Side-chain replacements in a minibinder against a Clostridium nucleotidyl transferase

The target is a Clostridium nucleotidyl transferase of the AbiEii/AbiGii toxin family, or possibly one domain of it.

Target sequence: MLKALSYIGNKFNDLNIVWGVGGSVLLSYFSLLNNPNDIYIFVDVNDIKKIDEIFKDMSNEIVNKEGKLYSPKYFHKSIIEGSEVNIIAGLRINHSNGTFKYIFHSDSISELTEINKIDIPLMSLEDWYVLYQLDPNTKEKAALIEKYLLTNDIKNPNLLERSLRGDLPLELINKIERMLV

Starting binder sequence: MTRQERRTRAARDAVYAHGRQLGMSEREIDEYLARKWEEFGSSNDAYAFFKREQHRLFAELLAQQ

In silico complex, binder last:
Amino acid sequence: MLKALSYIGNKFNDLNIVWGVGGSVLLSYFSLLNNPNDIYIFVDVNDIKKIDEIFKDMSNEIVNKEGKLYSPKYFHKSIIEGSEVNIIAGLRINHSNGTFKYIFHSDSISELTEINKIDIPLMSLEDWYVLYQLDPNTKEKAALIEKYLLTNDIKNPNLLERSLRGDLPLELINKIERMLV
Amino acid sequence: MTRQERRTRAARDAVYAHGRQLGMSEREIDEYLARKWEEFGSSNDAYAFFKREQHRLFAELLAQQ
């Protein structure tokens, strides 16, 4: 994983791409999950042209979304330095009660880590809480984040408030509002 | 407990969890942190120290994947 993150970090940072690492790598940073096996990266929609140029000649897994749940503006999935890498921009989540548009910008970055002298920006547990809650298959990961935020600290209450302005199921709205008291 | 104290504890707990995942005993983690604290050189910024070591040990975990 380190080699894949270093490859991506070198390319993206050199081009001033706004990006962040989420998913199981983010959870493992907080010790909520062991042995992450894939890399999920979000990119600002304003940088899609840059990332498309980087990946235009790479083999991309054609994941045809029968795609009732997820509708990204950009999606690239491939093996980079031996790790599965998923690169996403402009994600919409089509849940049973509506469509949530996930907004990713520079203020979505919660921590900067340095790995092999390369800055690796991490997304927020708050954003990934919402993303995991909207997918029935990731409710266990959402529960891990929920317990962590309730026990330790909500570092990014502004990101939960931004999500509340989106189209969320009522039950999730209630959970988030209770966390913010 | 203050918010900063909770954040510092969370960072410290993550360091110990990462050390255990790397196969270190608690004694080995304690000795590692004692050496790194001496290198760090600031006695009043425990949060910054544990965040730096959290990043370092996490990078080692990712290198083993």
């Amino acid at each position: 994983m380190l080699k894949a993150l270093s490859y991506i970090g070198n390319k993206f940072n050199d081009l001033n791409i706004v990006w962040g690492v989420g998913g199981s790598v983010l959870l493992s940073y907080f010790s909520l999950l062991n042995n992450p096996n894939d890399i999920y990266i979000f990119v600002d929609v304003n940088d899609i042209k840059k990332i498309d140029e980087i990946f235009k000649d790479m083999s991309n897994e054609i994941v045809n979304k029968e795609g009732k749940l997820y509708s990204p503006k950009y999606f690239h999935k491939s093996i980079i330095e031996g790790s599965e890498v998923n690169i996403i921009a402009g994600l919409r989540i089509n849940h049973s009660n509506g469509t949530f548009k996930y907004i990713f910008h520079s203020d979505s970055i919660s921590e900067l880590t340095e790995i092999n002298k390369i800055d690796i920006p991490l997304m927020s547990l708050e954003d990934w809480y919402v993303l995991y809650q909207l997918d029935p298959n990731t409710k266990e990961k959402a529960a891990l984040i929920e317990k962590y935020l309730l026990t330790n600290d909500i570092k990014n209450p502004n990101l939960l408030e931004r999500s509340l302005r989106g189209d969320l199921p009522l039950e999730l709205i209630n959970k988030i509002e209770r966390m913010l008291v | 407990m203050t918010r900063q104290e909770r954040r510092t504890r969370a960072a410290r707990d993550a360091v110990y969890a990462h050390g255990r995942q790397l196969g270190m005993s608690e004694r080995e983690i304690d000795e590692y942190l004692a050496r790194k604290w001496e290198e760090f050189g600031s006695s009043n910024d425990a949060y910054a120290f544990f965040k730096r070591e959290q990043h370092r040990l996490f990078a080692e975990l990712l290198a083993q994947q």

All structures and binding outcomes described here are computed predictions, and none has been measured experimentally.

The first trial, p.His18Leu/p.Ala59Leu, alters two binder helices. His18, in helix 1, rests against target Tyr29 and hydrogen-bonds to its backbone, while Ala59, in helix 3, touches target Ile115. In this variant, the binder's predicted hold on the target is far weaker than at the start. Leu59 still meets Ile115, but Leu18 only grazes the target and has no polar group to keep the hydrogen bond. That loss may matter, although the two effects cannot be separated.

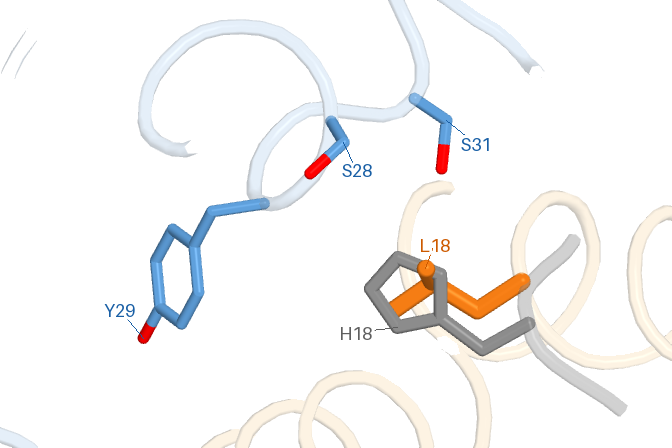
The p.His18Leu replacement beside target Ser28, Tyr29 and Ser31, with the old side chain in gray, the new one in orange and target residues in blue. The close-ups each come from a single predicted structure, whose polar contacts are dashed; some don't hold up in repeat predictions, and the text doesn't count them.

In p.Gln21Glu/p.Gln54Arg, two neutral amides become charged. Gln21, in helix 1, hydrogen-bonds to Asn34 in a target loop, and Gln54, in helix 3, lies against target Tyr29 and bonds to its backbone. The predicted outcome is a large loss of affinity. Arg54 forms a salt bridge with target Glu111 and a hydrogen bond to Tyr29, but binder Lys51 loses its own bond to Tyr29, and Glu21 makes none to Asn34. The new interactions may simply displace better ones.

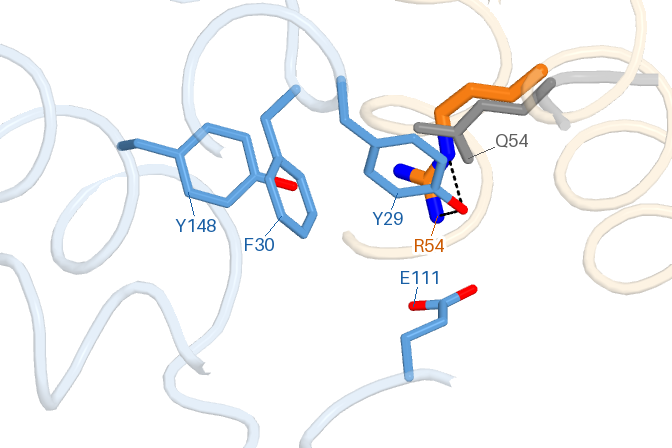
The p.Gln54Arg replacement with target Tyr29, Phe30, Glu111 and Tyr148.

The pair p.Phe58Tyr/p.Ala63Phe enlarges two residues of helix 3, where Phe58 sits against target Val25, Ser28 and Tyr29, and Ala63 against target Leu2. With both included, the binder is expected to fall far short of the starting design. It cannot be placed reliably on the target, so no contacts explain the result, though crowding at either site is possible.

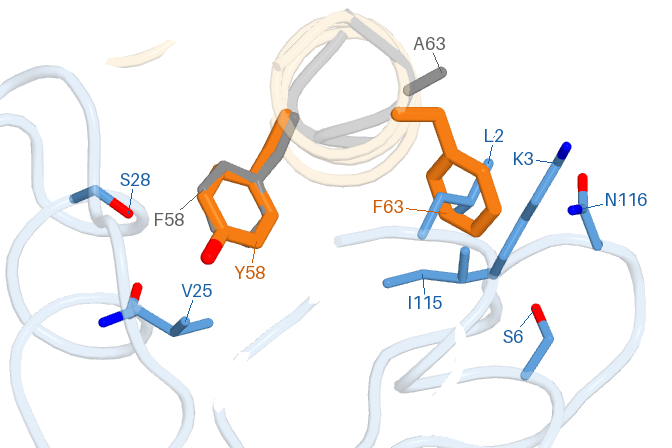
The p.Phe58Tyr/p.Ala63Phe variant laid onto the earlier design's pose, near target Leu2, Val25, Ser28 and Ile115.

The single replacement p.Gln21Arg lengthens the side chain that bonds to target Asn34. With it introduced, predicted affinity rises, and the variant becomes the best design so far. Arg21 hydrogen-bonds to the side chains of target Ser28, Ser31 and Asn34, and to the backbone of Ser28 and Asn34. Its reach and its donor-rich guanidinium group probably suit this cluster of oxygen atoms, where a target helix gives way to a loop.

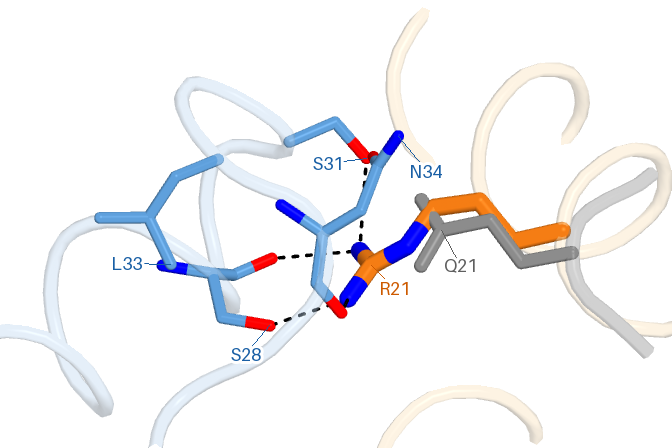
The p.Gln21Arg replacement with target Ser28, Ser31, Leu33 and Asn34.

Next, p.Arg21Thr puts a short polar residue in place of the arginine spanning target Ser28, Ser31 and Asn34. Versus the best design so far, it is predicted to bind worse. Thr21 scarcely reaches Asn34, which suggests that polarity is of little use here without length.

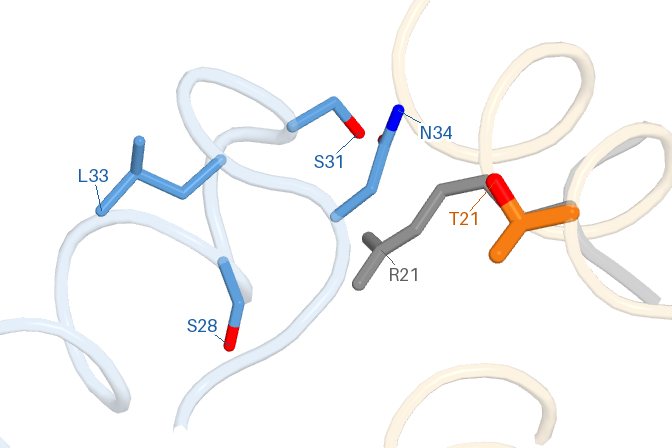
The p.Arg21Thr replacement with target Ser28, Ser31, Leu33 and Asn34.

The replacement p.Gln54Tyr brings an aromatic ring to where glutamine meets target Tyr29 and its backbone. This binder is modelled as holding the target much more loosely. Tyr54 preserves those contacts, but binder Lys51 loses its bond to Tyr29, His18 its contact with target Ser31, and Arg3 its salt bridge with target Asp153. Arg54 was accompanied by the same loss at Lys51, so large residues here may disturb that neighbour.

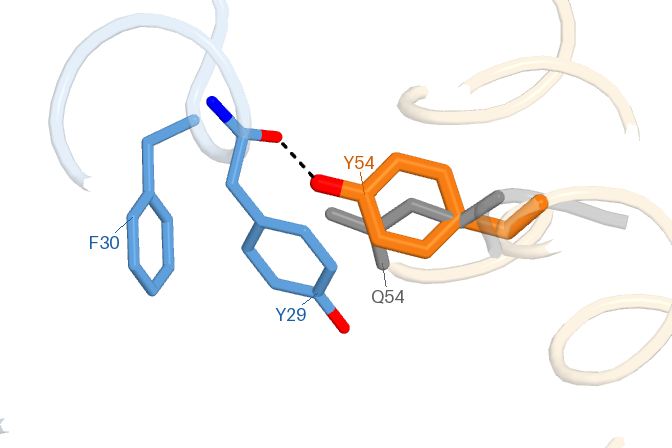
The p.Gln54Tyr replacement with target Tyr29 and Phe30.

In the trial of p.Ala14Ile/p.His55Asp, the outgoing Ala14 of helix 1 only brushes target Tyr29 and Ser31, while His55 of helix 3 bonds to Tyr29 and lies against it and target Thr113. The variant's predicted hold is stronger, and both replacements are carried forward with Arg21. Ile14 reaches target Phe30, and Asp55 hydrogen-bonds to both Tyr29 and Thr113, although Arg21 gives up some of its bonds. The added hydrophobic contact, the pairing of a carboxylate with hydroxyl groups, or both could account for the gain.

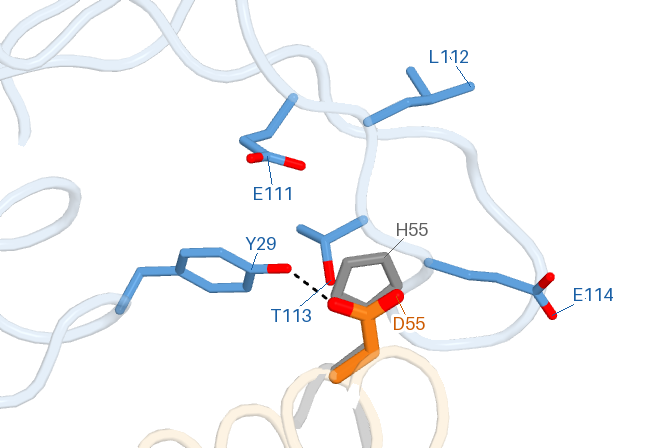
The p.His55Asp replacement with target Tyr29 and the strand from Glu111 to Glu114.

The pair p.Arg3Glu/p.Arg21Lys changes two arginines of helix 1. Arg3 now lies at the fringe of target Asp153 and Ile154, while Arg21 bonds to target Asn34 and the Ser28 backbone. The predicted outcome is a loss of affinity. Lys21 bonds instead to target Ser31 and the backbone of Ser31 and Leu33, and Glu3 remains marginal. Lysine may be an imperfect substitute for arginine, or Glu3 may be repelled by Asp153.

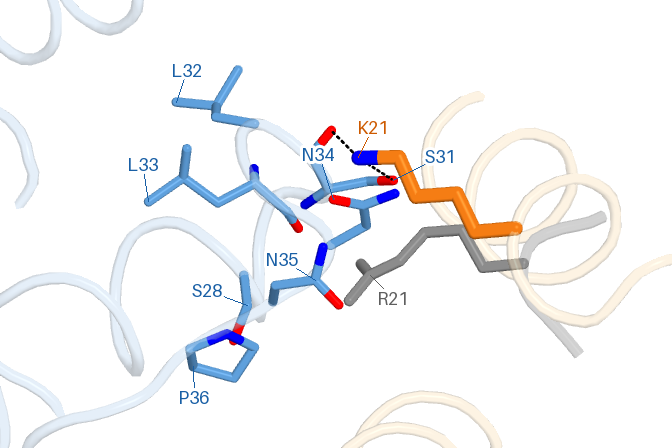
The p.Arg21Lys replacement with target Ser28 and the loop from Ser31 to Pro36.

With p.Ala17Glu, a charge enters helix 1 where alanine makes only glancing contact with target Ser31. The resulting binder is expected to track the best design so far closely, and the replacement is not kept. Glu17 settles against Ser31 without a hydrogen bond, a peripheral contact that seems to add little.

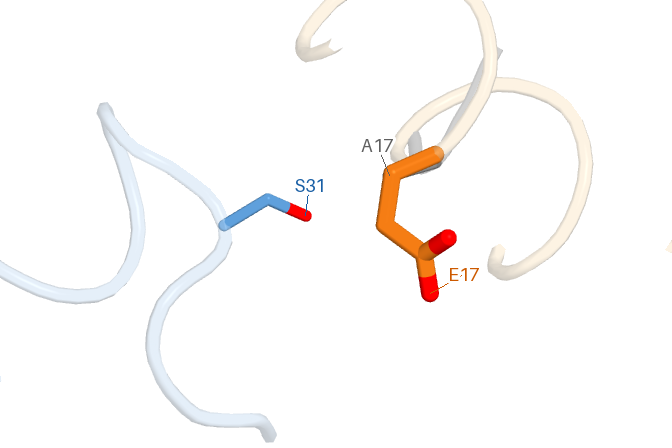
The p.Ala17Glu replacement with target Ser31.

The combination p.Arg21Phe/p.Phe58Lys removes both the arginine bonded to target Ser28 and Asn34 and the ring covering target Val25, Ser28 and Tyr29. With it introduced, predicted affinity falls sharply. No dependable bound arrangement emerges, leaving only a chemical inference: a polar site loses its hydrogen-bond donor while a largely nonpolar one receives a charge.

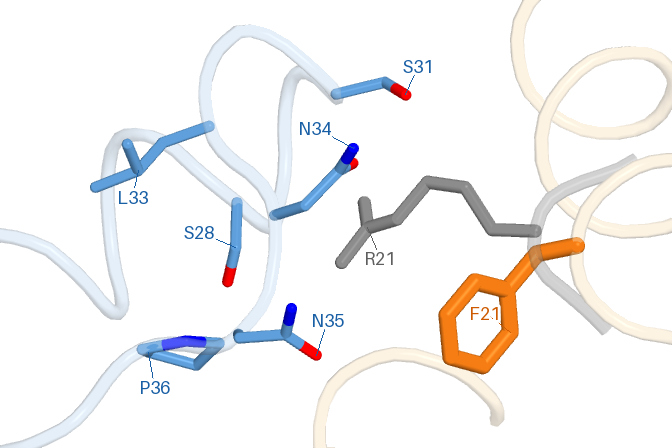
The p.Arg21Phe replacement, with the variant laid onto the earlier design's pose, near target Ser28, Ser31 and Asn34.

The replacement p.Lys51Ala truncates a helix 3 lysine that forms a salt bridge with target Glu111 and hydrogen-bonds to target Tyr29 and the Leu112 backbone. Versus the best design so far, it is predicted to bind far worse, and its position on the target becomes uncertain. Since no other residue changes, Lys51 appears to be an anchor, tying the binder to a target helix and strand at once.

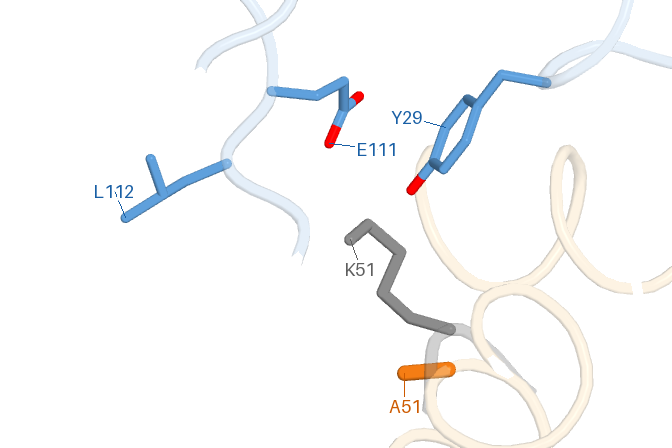
The p.Lys51Ala replacement with target Tyr29, Glu111 and Leu112.

Near the end of helix 3, p.Ala63Glu replaces an alanine that now hardly meets target Leu2. This binder is modelled as binding about as tightly as the best design so far, which stays in place. Glu63 does lie against Leu2, but a carboxylate presumably has little to gain from a leucine.

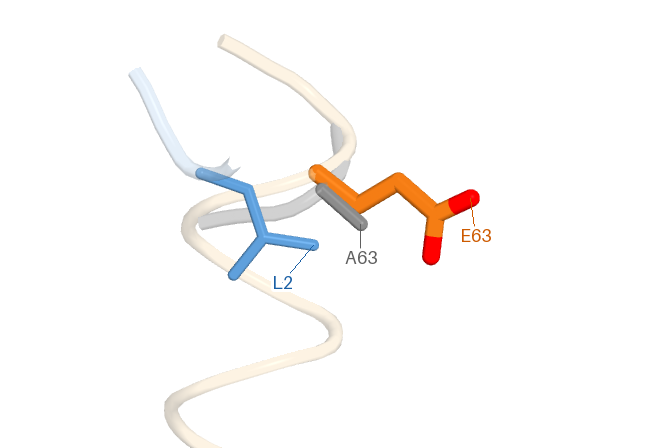
The p.Ala63Glu replacement with target Leu2.

The trial of p.Arg21Gln/p.Gln54Leu exchanges the arginine bonded to target Ser28 and Asn34, together with the glutamine bonded to the backbone of target Tyr29. In this variant, the predicted hold on the target is far weaker. Gln21 bonds to target Ser31 and merely touches Asn34, while Leu54 rests on Tyr29 without a hydrogen bond. Both sites give up polar interactions, and this trial alone cannot say which matters.

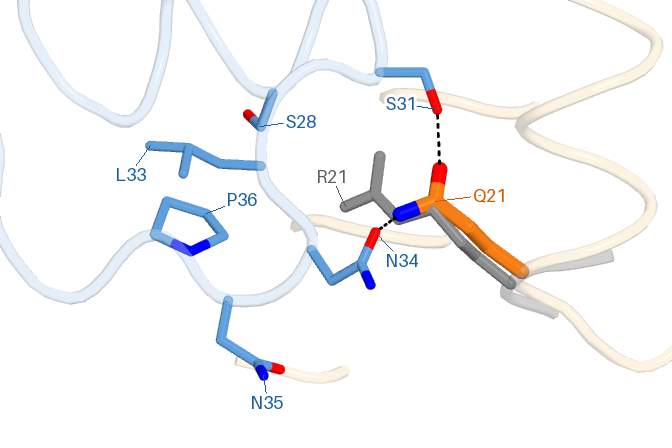
The p.Arg21Gln replacement with target Ser28, Ser31, Leu33 and Asn34.

In p.Phe58His, a smaller, polar ring takes the place of the one against target Val25, Ser28 and Tyr29. The predicted outcome is essentially no change in affinity, and Phe58 is retained. His58 leaves Val25 but hydrogen-bonds to Ser28 and the Tyr29 backbone, while binder Asp55 loses its bond to target Thr113. These gains and losses plausibly cancel.

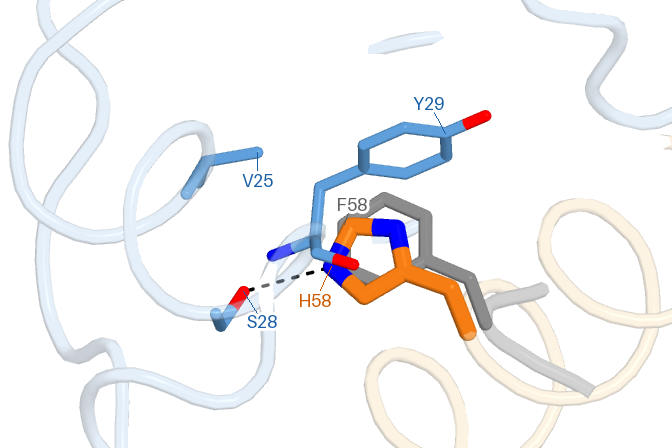
The p.Phe58His replacement with target Val25, Ser28 and Tyr29.

Next, p.Gln54Leu is tried alone, removing the amide that bonds to the backbone of target Tyr29. With it included, the binder is expected to outbind the best design so far, and it is carried forward. Leu54 lies against Tyr29, binder Lys51 closes onto target Glu111, and Arg21 regains its bonds to target Ser28 and the Asn34 backbone. A moderately sized hydrophobic residue probably suits the tyrosine without disturbing its neighbours. The predicted loss with p.Arg21Gln/p.Gln54Leu therefore points to the removal of Arg21.

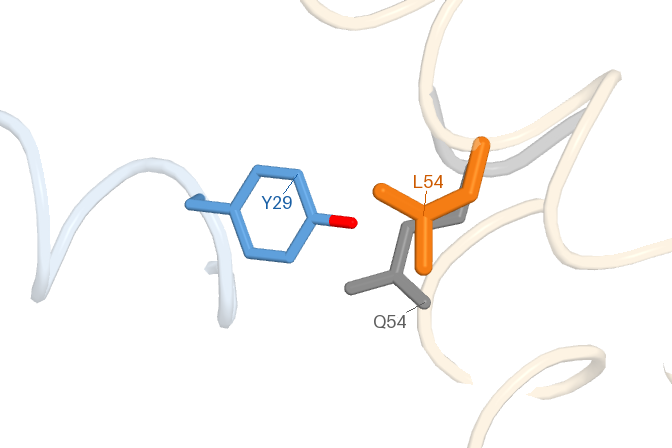
The p.Gln54Leu replacement with target Tyr29.

The replacement p.His18Phe alters the ring that touches target Tyr29 and Ser31 and bonds to the Tyr29 backbone. With it introduced, predicted affinity falls. Phe18 touches the same residues but cannot make the bond, and binder Arg21 loses its bonds to target Ser28 and the Asn34 backbone. Consistent with the Leu18 variant, this position seems to need histidine's polarity as well as its shape.

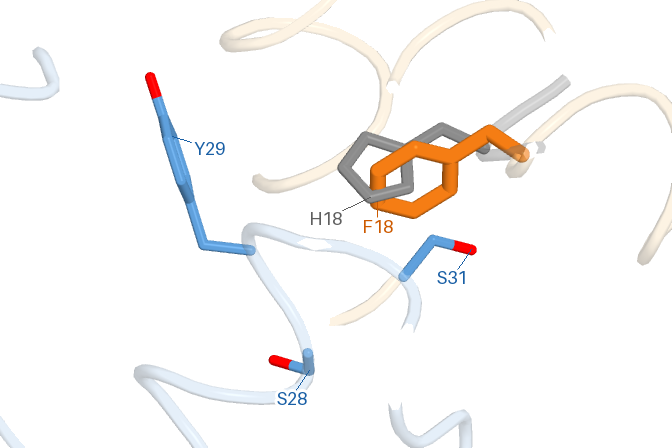
The p.His18Phe replacement with target Ser28, Tyr29 and Ser31.

With p.Ile14Trp, the side chain resting on target Phe30 becomes much larger. Versus the best design so far, the variant is predicted to bind worse. Trp14 reaches target Tyr148 as well as Phe30, and new hydrogen bonds appear elsewhere, so the contacts do not explain the decline.

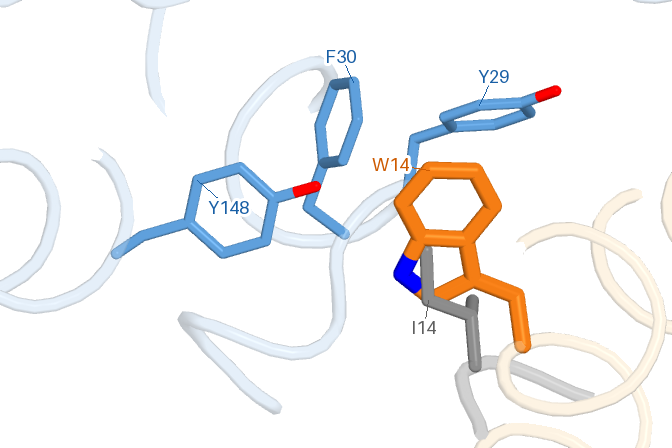
The p.Ile14Trp replacement with target Tyr29, Phe30 and Tyr148.

On its own, p.Arg21Phe removes the guanidinium group bonded to the side chains and backbone of target Ser28 and Asn34. This binder is modelled as holding the target more loosely. Phe21 touches Asn34 without any hydrogen bond, and binder His18 no longer lies against target Tyr29. Bulk apparently cannot stand in for arginine's polar network.

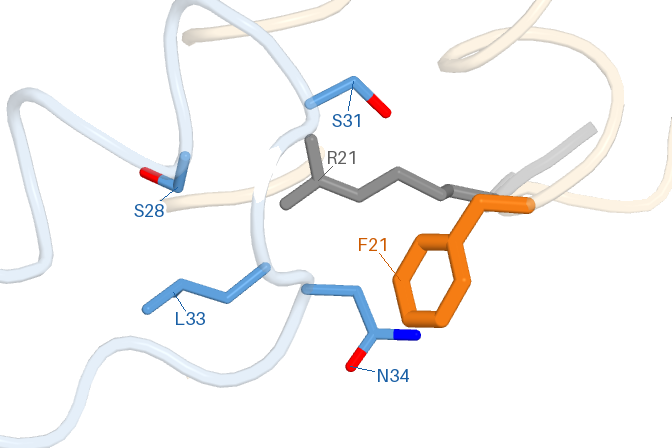
The p.Arg21Phe replacement with target Ser28, Ser31, Leu33 and Asn34.

The best design overall is thus p.Ala14Ile/p.Gln21Arg/p.Gln54Leu/p.His55Asp. It is predicted to bind far better than the starting design, and its interface is modelled with confidence.

Final binder sequence: MTRQERRTRAARDIVYAHGRRLGMSEREIDEYLARKWEEFGSSNDAYAFFKRELDRLFAELLAQQ

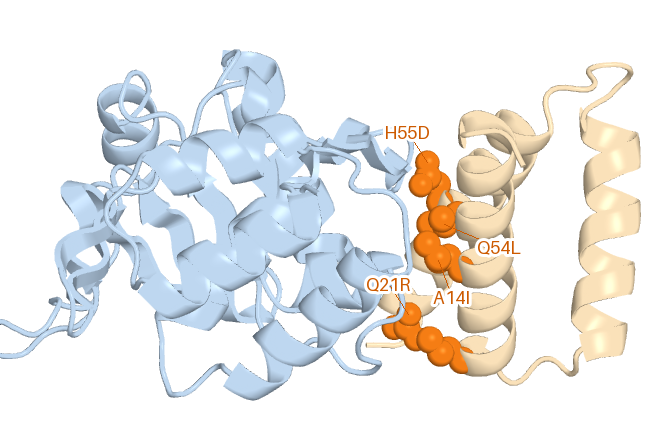
The whole final complex, with the target in pale blue, the binder in pale orange and the side chains that differ from the start as orange spheres.

The predictions favor a binder that surrounds target Tyr29 and makes polar contacts with the nearby strand and loop. On binder helix 3, they favor lysine at position 51 for target Glu111, Leu112 and Tyr29, leucine at 54 against Tyr29, and a ring at 58 over target Ser28 and Tyr29, where phenylalanine and histidine serve about equally. On helix 1, they favor histidine at 18 for the Tyr29 backbone and arginine at 21 to span target Ser28 and Asn34. Isoleucine at 14, against target Phe30, and aspartate at 55, bonded to target Tyr29 and Thr113, are supported only as a pair. Binder Arg6, paired with target Asp153, and Leu62, against target Met1 and Leu2, complete the interface but remain untested.

In the binder, the predictions disfavor truncating Lys51, giving up Arg21, making position 18 nonpolar, and placing tryptophan at 14 or tyrosine at 54. Tyrosine or lysine at 58, arginine at 54 and phenylalanine at 63 are suspect, though seen only alongside other replacements. Glutamate at 17 or 63 adds contact without predicted benefit, so matching the chemistry around target Tyr29 appears to count for more than enlarging the interface.